# Substitutions in a nanobody against a bacterial DUF2489 protein

The target is a bacterial DUF2489 domain-containing protein.

Target sequence: MQWEWLWGLGGLGIGGFIGFWLGRWRPRREEWNQAVQPLLSALVEAESDVARGERLALDPSLLDAFRQVASRREFYRFTSGVEYVNLQLAAAHAAHHDREERQLLLDQARVSLANLQDSLRRR

Starting nanobody, numbered sequentially rather than by an antibody scheme: QLQLVESGGGLVQAGGSMRLSCAASRNVDDYSMGWHRQAPGKQRELVAKIMHMLTLYADSVKGRFTISRDNTKNTVYLQMNSLKVEDTAVYYCAAYDVYKFKYYWGQGTQVTVSS

Every structure and binding effect described here comes from computation, and none has been measured.

## 1. Leucine in place of Phe101

When you put leucine in place of Phe101 in the binder's CDR3 loop, predicted affinity rises. Phenylalanine rests against the target's Leu63 and Thr79, whereas leucine touches only Thr79. A smaller, more flexible hydrophobic group may fit more easily, though the contacts alone do not explain the gain. This candidate becomes the running best.

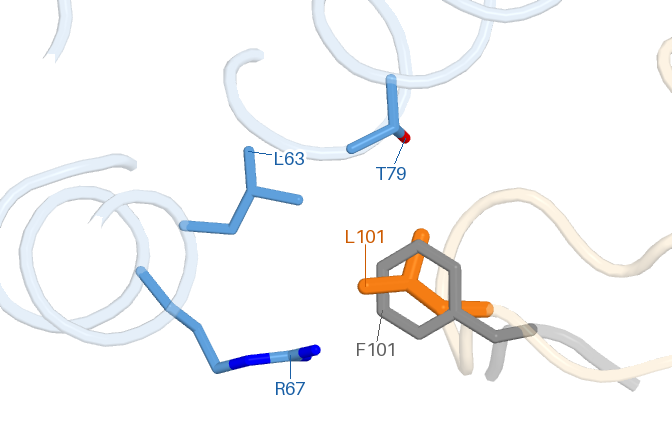
Leucine (orange) in place of binder Phe101 (gray), with target Leu63, Arg67 and Thr79 in blue. Here and below, any dashes link polar atoms that lie close in one sampled model; the discussion ignores those that don't recur across predictions.

## 2. Phenylalanine in place of Tyr96

The candidate with phenylalanine in place of Tyr96, in CDR3, falls far below the running best in predicted binding. Tyrosine lies against the target's Glu83, and without its hydroxyl the binder cannot be placed reliably. That polar group plausibly suits a charged neighbour, although no hydrogen bond between them is modelled. Tyr96 stays.

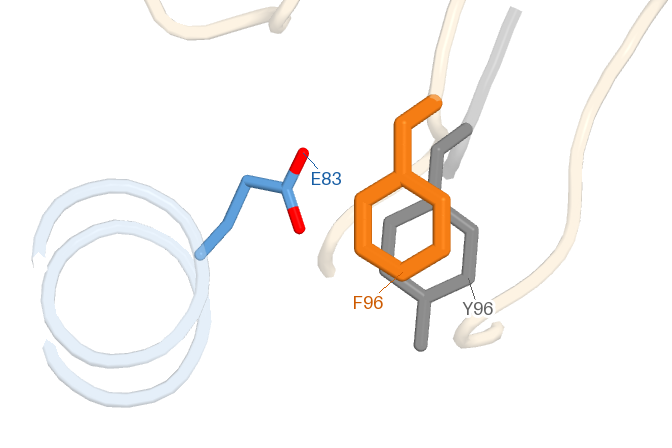
Phenylalanine in place of binder Tyr96, with target Glu83.

## 3. Tyrosine in place of Leu101

Here's my read on tyrosine in place of Leu101: probably a large loss in predicted affinity. The new CDR3 side chain leaves the target's Thr79 to touch Leu63 and Phe75 and hydrogen-bond to Asp64, while binder Tyr99 gains packing against target Arg67. Added contacts evidently need not help. Both aromatic residues trail leucine, suggesting that a ring fits awkwardly here, and Leu101 is kept.

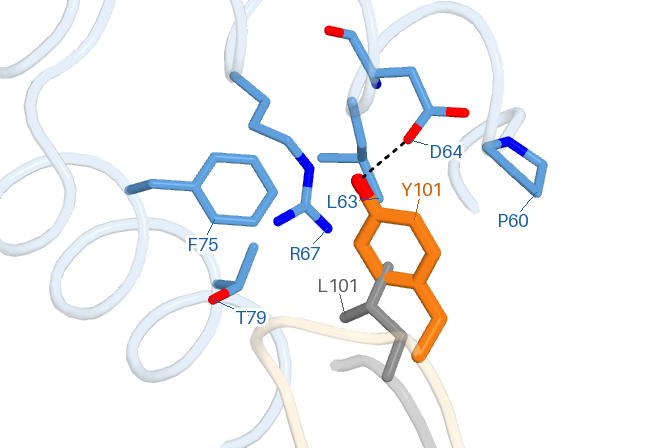
Tyrosine in place of binder Leu101, with target residues including Leu63, Asp64, Phe75 and Thr79.

## 4. Tryptophan in place of Leu56

For predicted binding, tryptophan in place of Leu56 in CDR2 is very harmful. Leucine meets the target's Leu87 and Ala90; tryptophan retains only Leu87. The binder also shifts, so its Ser32 stops packing against target Glu83, and its Met51 and His52 come away from target Tyr84. The bulky double ring probably pushes the binder out of position. Leu56 remains.

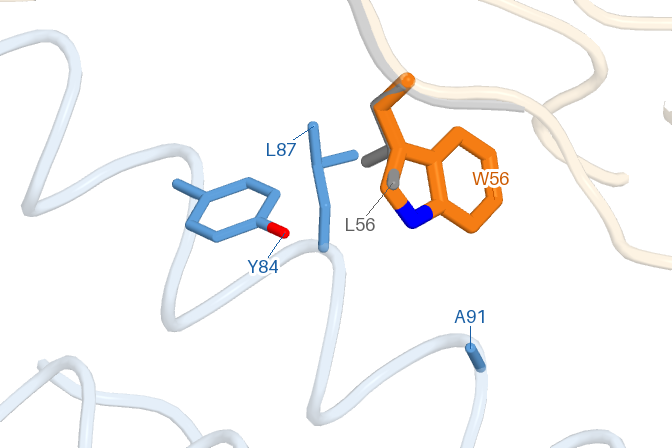
Tryptophan in place of binder Leu56, with the old binder laid onto the new pose, beside target Tyr84, Leu87 and Ala91.

## 5. Arginine in place of His52

If the binder takes arginine in place of His52 in CDR2, binding is expected to go up. Arginine preserves histidine's contact with the target's Tyr84 and adds a hydrogen bond to Ser80. Its long stem can lie along a ring while its charged tip reaches polar groups, which may be the advantage. Arg52 joins Leu101 in the running best.

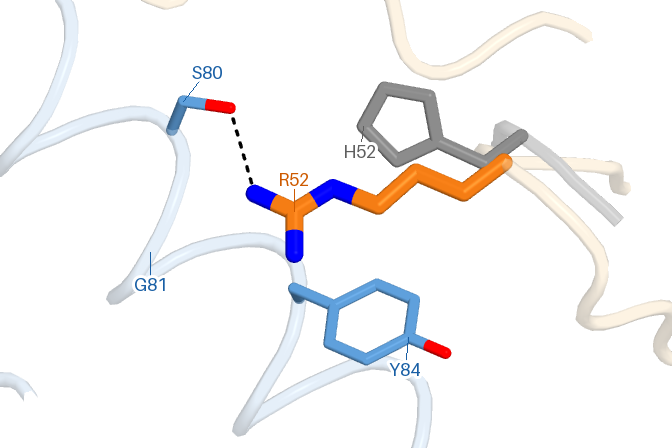
Arginine in place of binder His52, with target Ser80, Gly81 and Tyr84.

## 6. Phenylalanine in place of Thr55

When you put phenylalanine in place of Thr55 in CDR2, computed affinity falls. Threonine has no lasting contact with the target, and phenylalanine only grazes the target's Ala91. The likely cost is a large hydrophobic ring with almost nothing to bury itself against. The substitution is dropped.

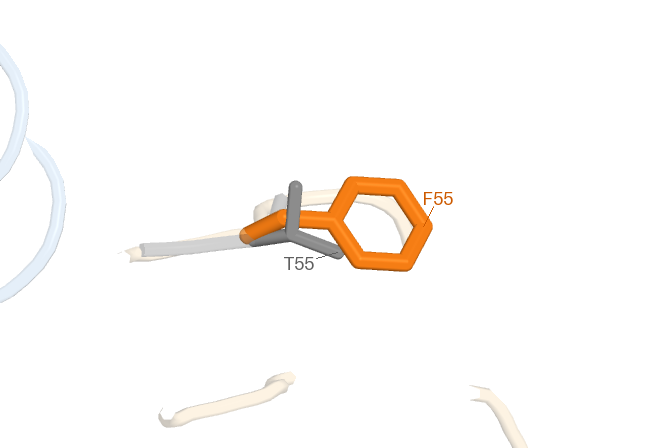
Phenylalanine in place of binder Thr55, with no target residue near enough to draw.

## 7. Tyrosine in place of Arg52

The candidate with tyrosine in place of Arg52 underperforms the running best in modelled binding. This CDR2 position still touches the target's Tyr84, but its hydrogen bond to Ser80 disappears. Like histidine, tyrosine offers a rigid ring, which may lack arginine's flexible polar reach. Arg52 is retained.

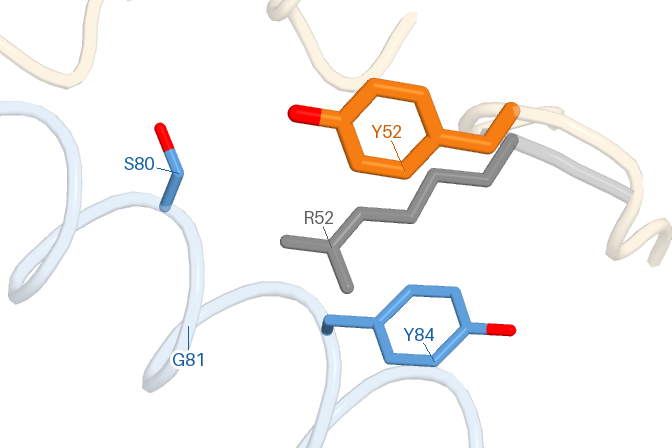
Tyrosine in place of binder Arg52, with target Ser80, Gly81 and Tyr84.

## 8. Arginine in place of Tyr99

My read on arginine in place of Tyr99 in CDR3 is a probable steep loss in computed affinity. Tyrosine nestles against the target's Arg72, Phe75 and Tyr76 and makes a backbone hydrogen bond to Arg67. Arginine keeps only the Tyr76 contact and brings its positive charge close to Arg72. Lost aromatic packing and charge repulsion probably both contribute, and Tyr99 stays.

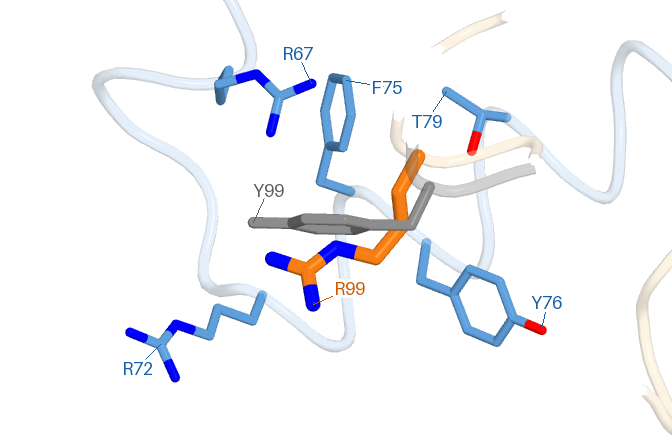
Arginine in place of binder Tyr99, with target residues including Arg67, Arg72, Phe75 and Tyr76.

## 9. Glutamine in place of Leu56

For modelled binding, glutamine in place of Leu56 is severely damaging. In the running best, this CDR2 leucine covers the target's Leu87, Ala90 and Ala91, a nonpolar patch of helix. The candidate has no dependable bound arrangement, so its contacts cannot be read, but a polar amide is presumably a poor match for that patch. Leucine is kept.

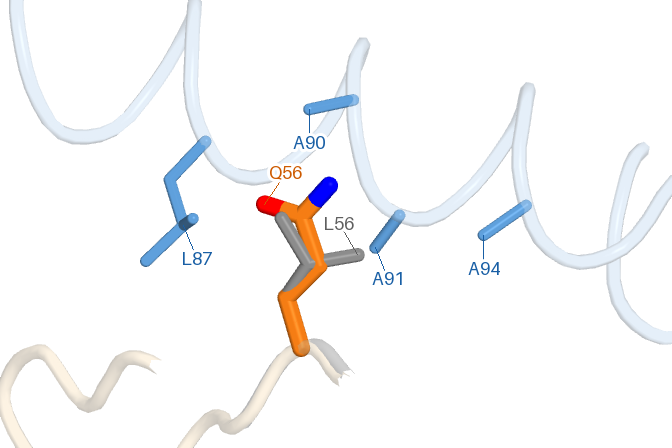
Glutamine in place of binder Leu56, laid onto the earlier design's pose, with target Leu87, Ala90, Ala91 and Ala94.

## 10. Leucine in place of Met51

If CDR2 carries leucine in place of Met51, binding is predicted to go down sharply. Methionine spans the target's Ser80, Glu83 and Tyr84, while leucine misses Ser80. Both side chains are hydrophobic, so shape probably matters: unbranched methionine can follow a surface that branched leucine cannot. Met51 remains.

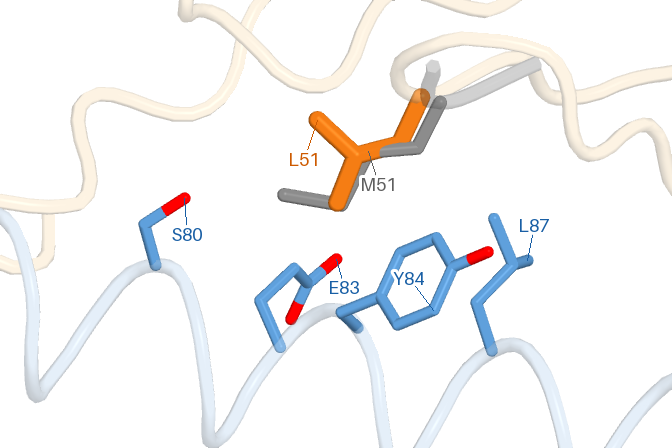
Leucine in place of binder Met51, with target Ser80, Glu83, Tyr84 and Leu87.

## 11. Alanine in place of Val98

When you put alanine in place of Val98 in CDR3, predicted affinity rises. Alanine still touches the target's Tyr76, Thr79 and Ser80 and keeps the backbone hydrogen bond to Thr79, giving up only Glu83. Elsewhere, binder Arg52 loses its hydrogen bond to target Ser80, and binder Tyr99 leaves target Tyr76.

These losses do not explain an improvement, though a smaller side chain may relieve crowding against the helix. The running best now carries Arg52, Ala98 and Leu101.

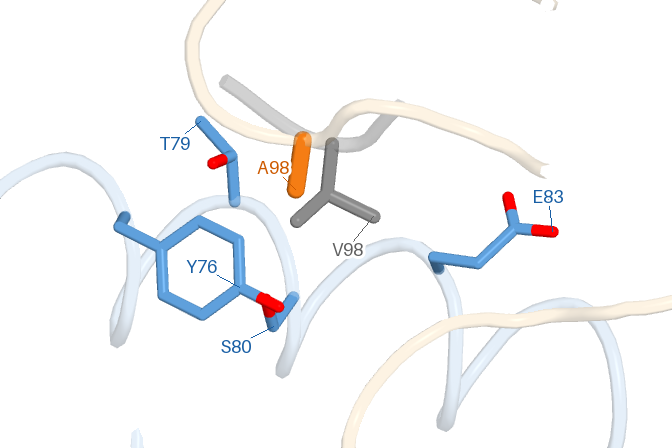
Alanine in place of binder Val98, with target Tyr76, Thr79, Ser80 and Glu83.

## 12. Alanine in place of Leu54

The candidate with alanine in place of Leu54 trails the running best by a wide margin in predicted binding. This CDR2 leucine sits among the target's Tyr84, Leu87, Gln88 and Ala91. With alanine, no trustworthy placement of the binder emerges. A methyl group is probably too short to bridge those helical turns, so Leu54 is kept.

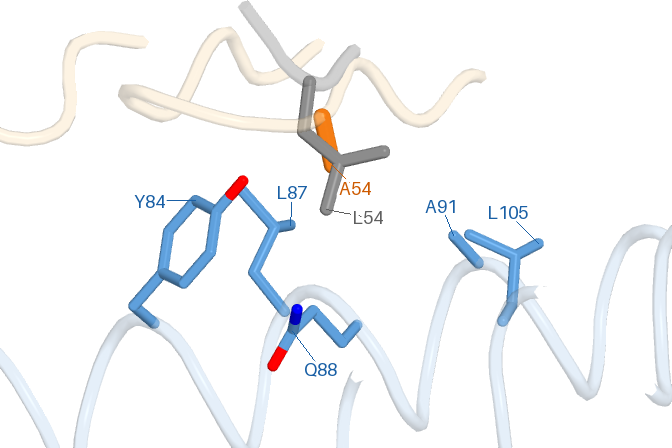
Alanine in place of binder Leu54, laid onto the earlier design's pose, with target residues including Tyr84, Leu87, Gln88 and Ala91.

## 13. Glutamate in place of Lys100

Here's my read on glutamate in place of Lys100: probably no real difference in predicted affinity. Neither side chain makes persistent contact with the target, although the CDR3 residues on either side do. That likely explains why reversing the charge matters so little. With nothing gained, the running best keeps Lys100.

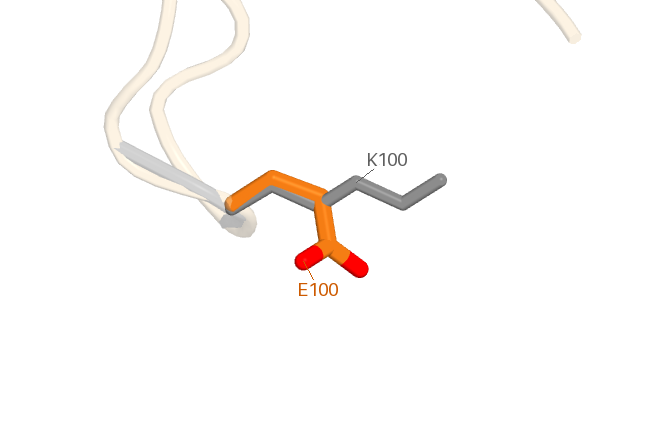
Glutamate in place of binder Lys100, with no target residue within drawing range.

## 14. Methionine in place of Arg52

For computed binding, methionine in place of Arg52 in CDR2 is very harmful. Even without its earlier hydrogen bond, arginine leans on the target's Tyr84, whereas methionine holds no stable contact. Length and flexibility alone therefore seem insufficient, and arginine's flat, charged tip may be what suits the aromatic ring. Arg52 stays.

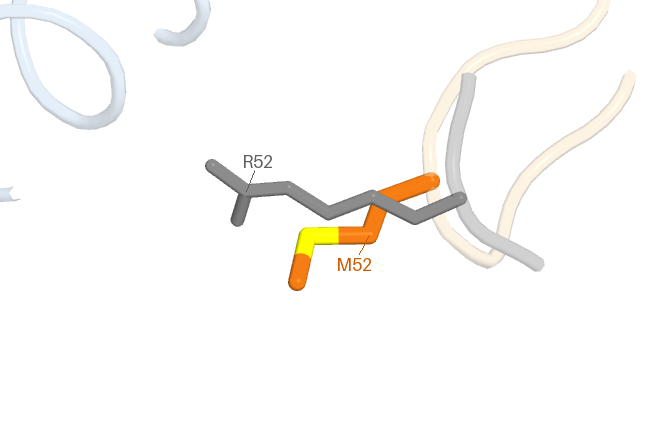
Methionine in place of binder Arg52, with the old binder laid onto the new pose and no target residue close enough to show.

## 15. Phenylalanine in place of Leu54

If CDR2 takes phenylalanine in place of Leu54, binding is expected to drop a long way. The ring retains leucine's contacts with the target's Tyr84, Leu87, Gln88 and Ala91 and also reaches Leu105, while binder Tyr99 regains target Tyr76. These contacts do not account for the loss. Taken with the alanine result, it suggests a site sized for leucine, which is retained.

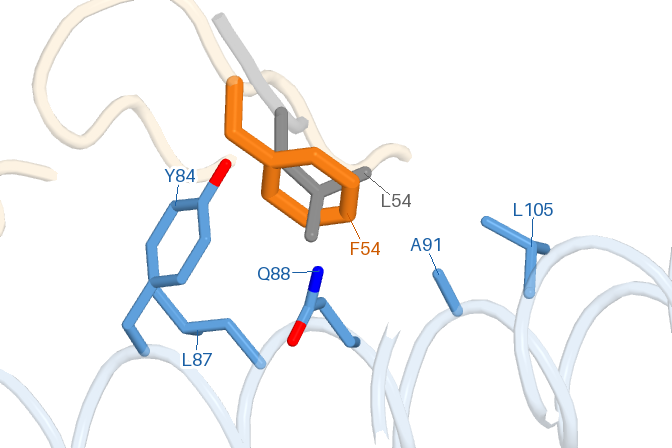
Phenylalanine in place of binder Leu54, with target Tyr84, Leu87, Gln88, Ala91 and Leu105.

## 16. Arginine in place of Met51

When you put arginine in place of Met51 in CDR2, modelled affinity falls steeply. Methionine lies across the target's Ser80, Glu83 and Tyr84, but the candidate's position on the target is uncertain. Although Glu83 might look like a partner for arginine, it already forms a salt bridge with binder Lys49. A second bulky positive group may be hard to accommodate, and Met51 is kept.

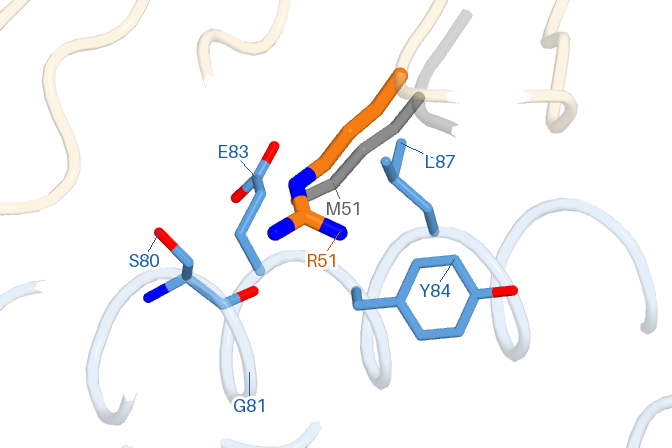
Arginine in place of binder Met51, with target residues including Ser80, Glu83 and Tyr84.

## 17. Histidine in place of Ile50

The candidate with histidine in place of Ile50 greatly underperforms the running best in predicted binding. This CDR2 isoleucine has no consistent target contact, yet replacing it leaves the complex without a reliable model. The effect may be indirect, with Ile50 supporting the strand that presents the binder's Lys49 and Met51. The substitution is set aside.

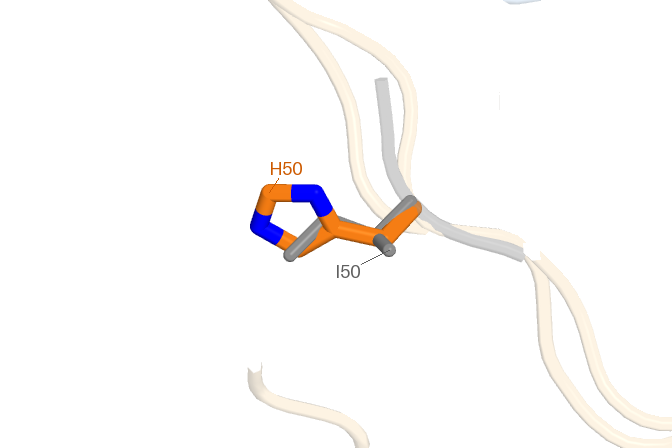
Histidine in place of binder Ile50, laid onto the earlier design's pose, with no target residue near enough to draw.

## 18. Glutamate in place of Leu56

My read on glutamate in place of Leu56 in CDR2 is a probable large loss in predicted affinity. Leucine touches the target's Leu87 and Ala90, while glutamate keeps only Ala90, and binder Lys49 also loses its contact with Leu87. A carboxylate is costly to pull out of water, and this nonpolar patch probably offers little in return. Leu56 stays.

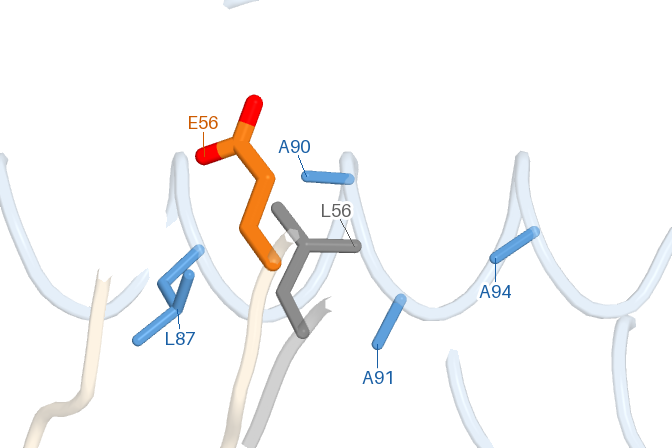
Glutamate in place of binder Leu56, with target Leu87, Ala90, Ala91 and Ala94.

## The overall best design

Candidate 11 is the best of the series, with arginine in place of His52, alanine in place of Val98 and leucine in place of Phe101. Its predicted binding is far better than that of the start, and its interface is modelled with confidence.

Final sequence: QLQLVESGGGLVQAGGSMRLSCAASRNVDDYSMGWHRQAPGKQRELVAKIMRMLTLYADSVKGRFTISRDNTKNTVYLQMNSLKVEDTAVYYCAAYDAYKLKYYWGQGTQVTVSS

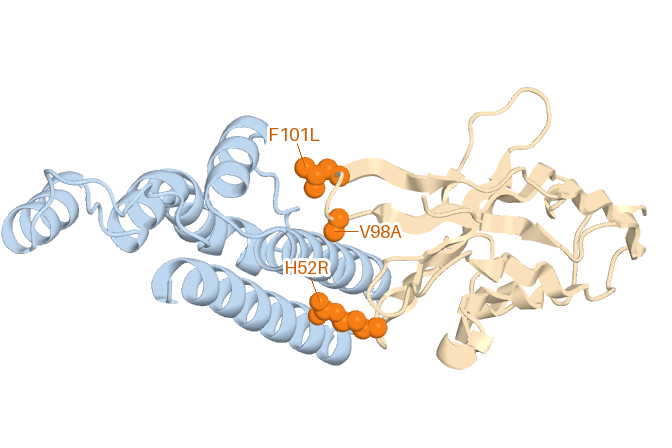
The final complex, with the target pale blue, the binder pale orange, and the binder's substituted Arg52, Ala98 and Leu101 side chains as orange spheres.

## What this target wants from a binder

Against the target's helical surface from Ser80 to Ala91, the predictions favor closely fitted CDR2 side chains: flexible methionine at 51, arginine at 52 beside target Tyr84, and medium-sized hydrophobic leucines at 54 and 56. They also favor keeping Ile50, perhaps as structural support.

The target's Glu83 is the polar centre of the modelled interface, met by the binder's Ser32 through a hydrogen bond, Lys49 through a salt bridge and Tyr96 through packing. Of these, only Tyr96 is varied, and its hydroxyl appears important.

Elsewhere in CDR3, the predictions favor a small residue at 98 with its backbone hydrogen-bonded to target Thr79, tyrosine at 99 against target Arg72 and Phe75, and leucine over an aromatic residue at 101.

They disfavor aromatic bulk at binder positions 54 to 56, trimming 54 to alanine, polar or acidic groups at 56, and arginine at 51 or 99. Across this surface, a side chain of suitable size and chemistry tends to fare better in the predictions than one that merely touches more of the target.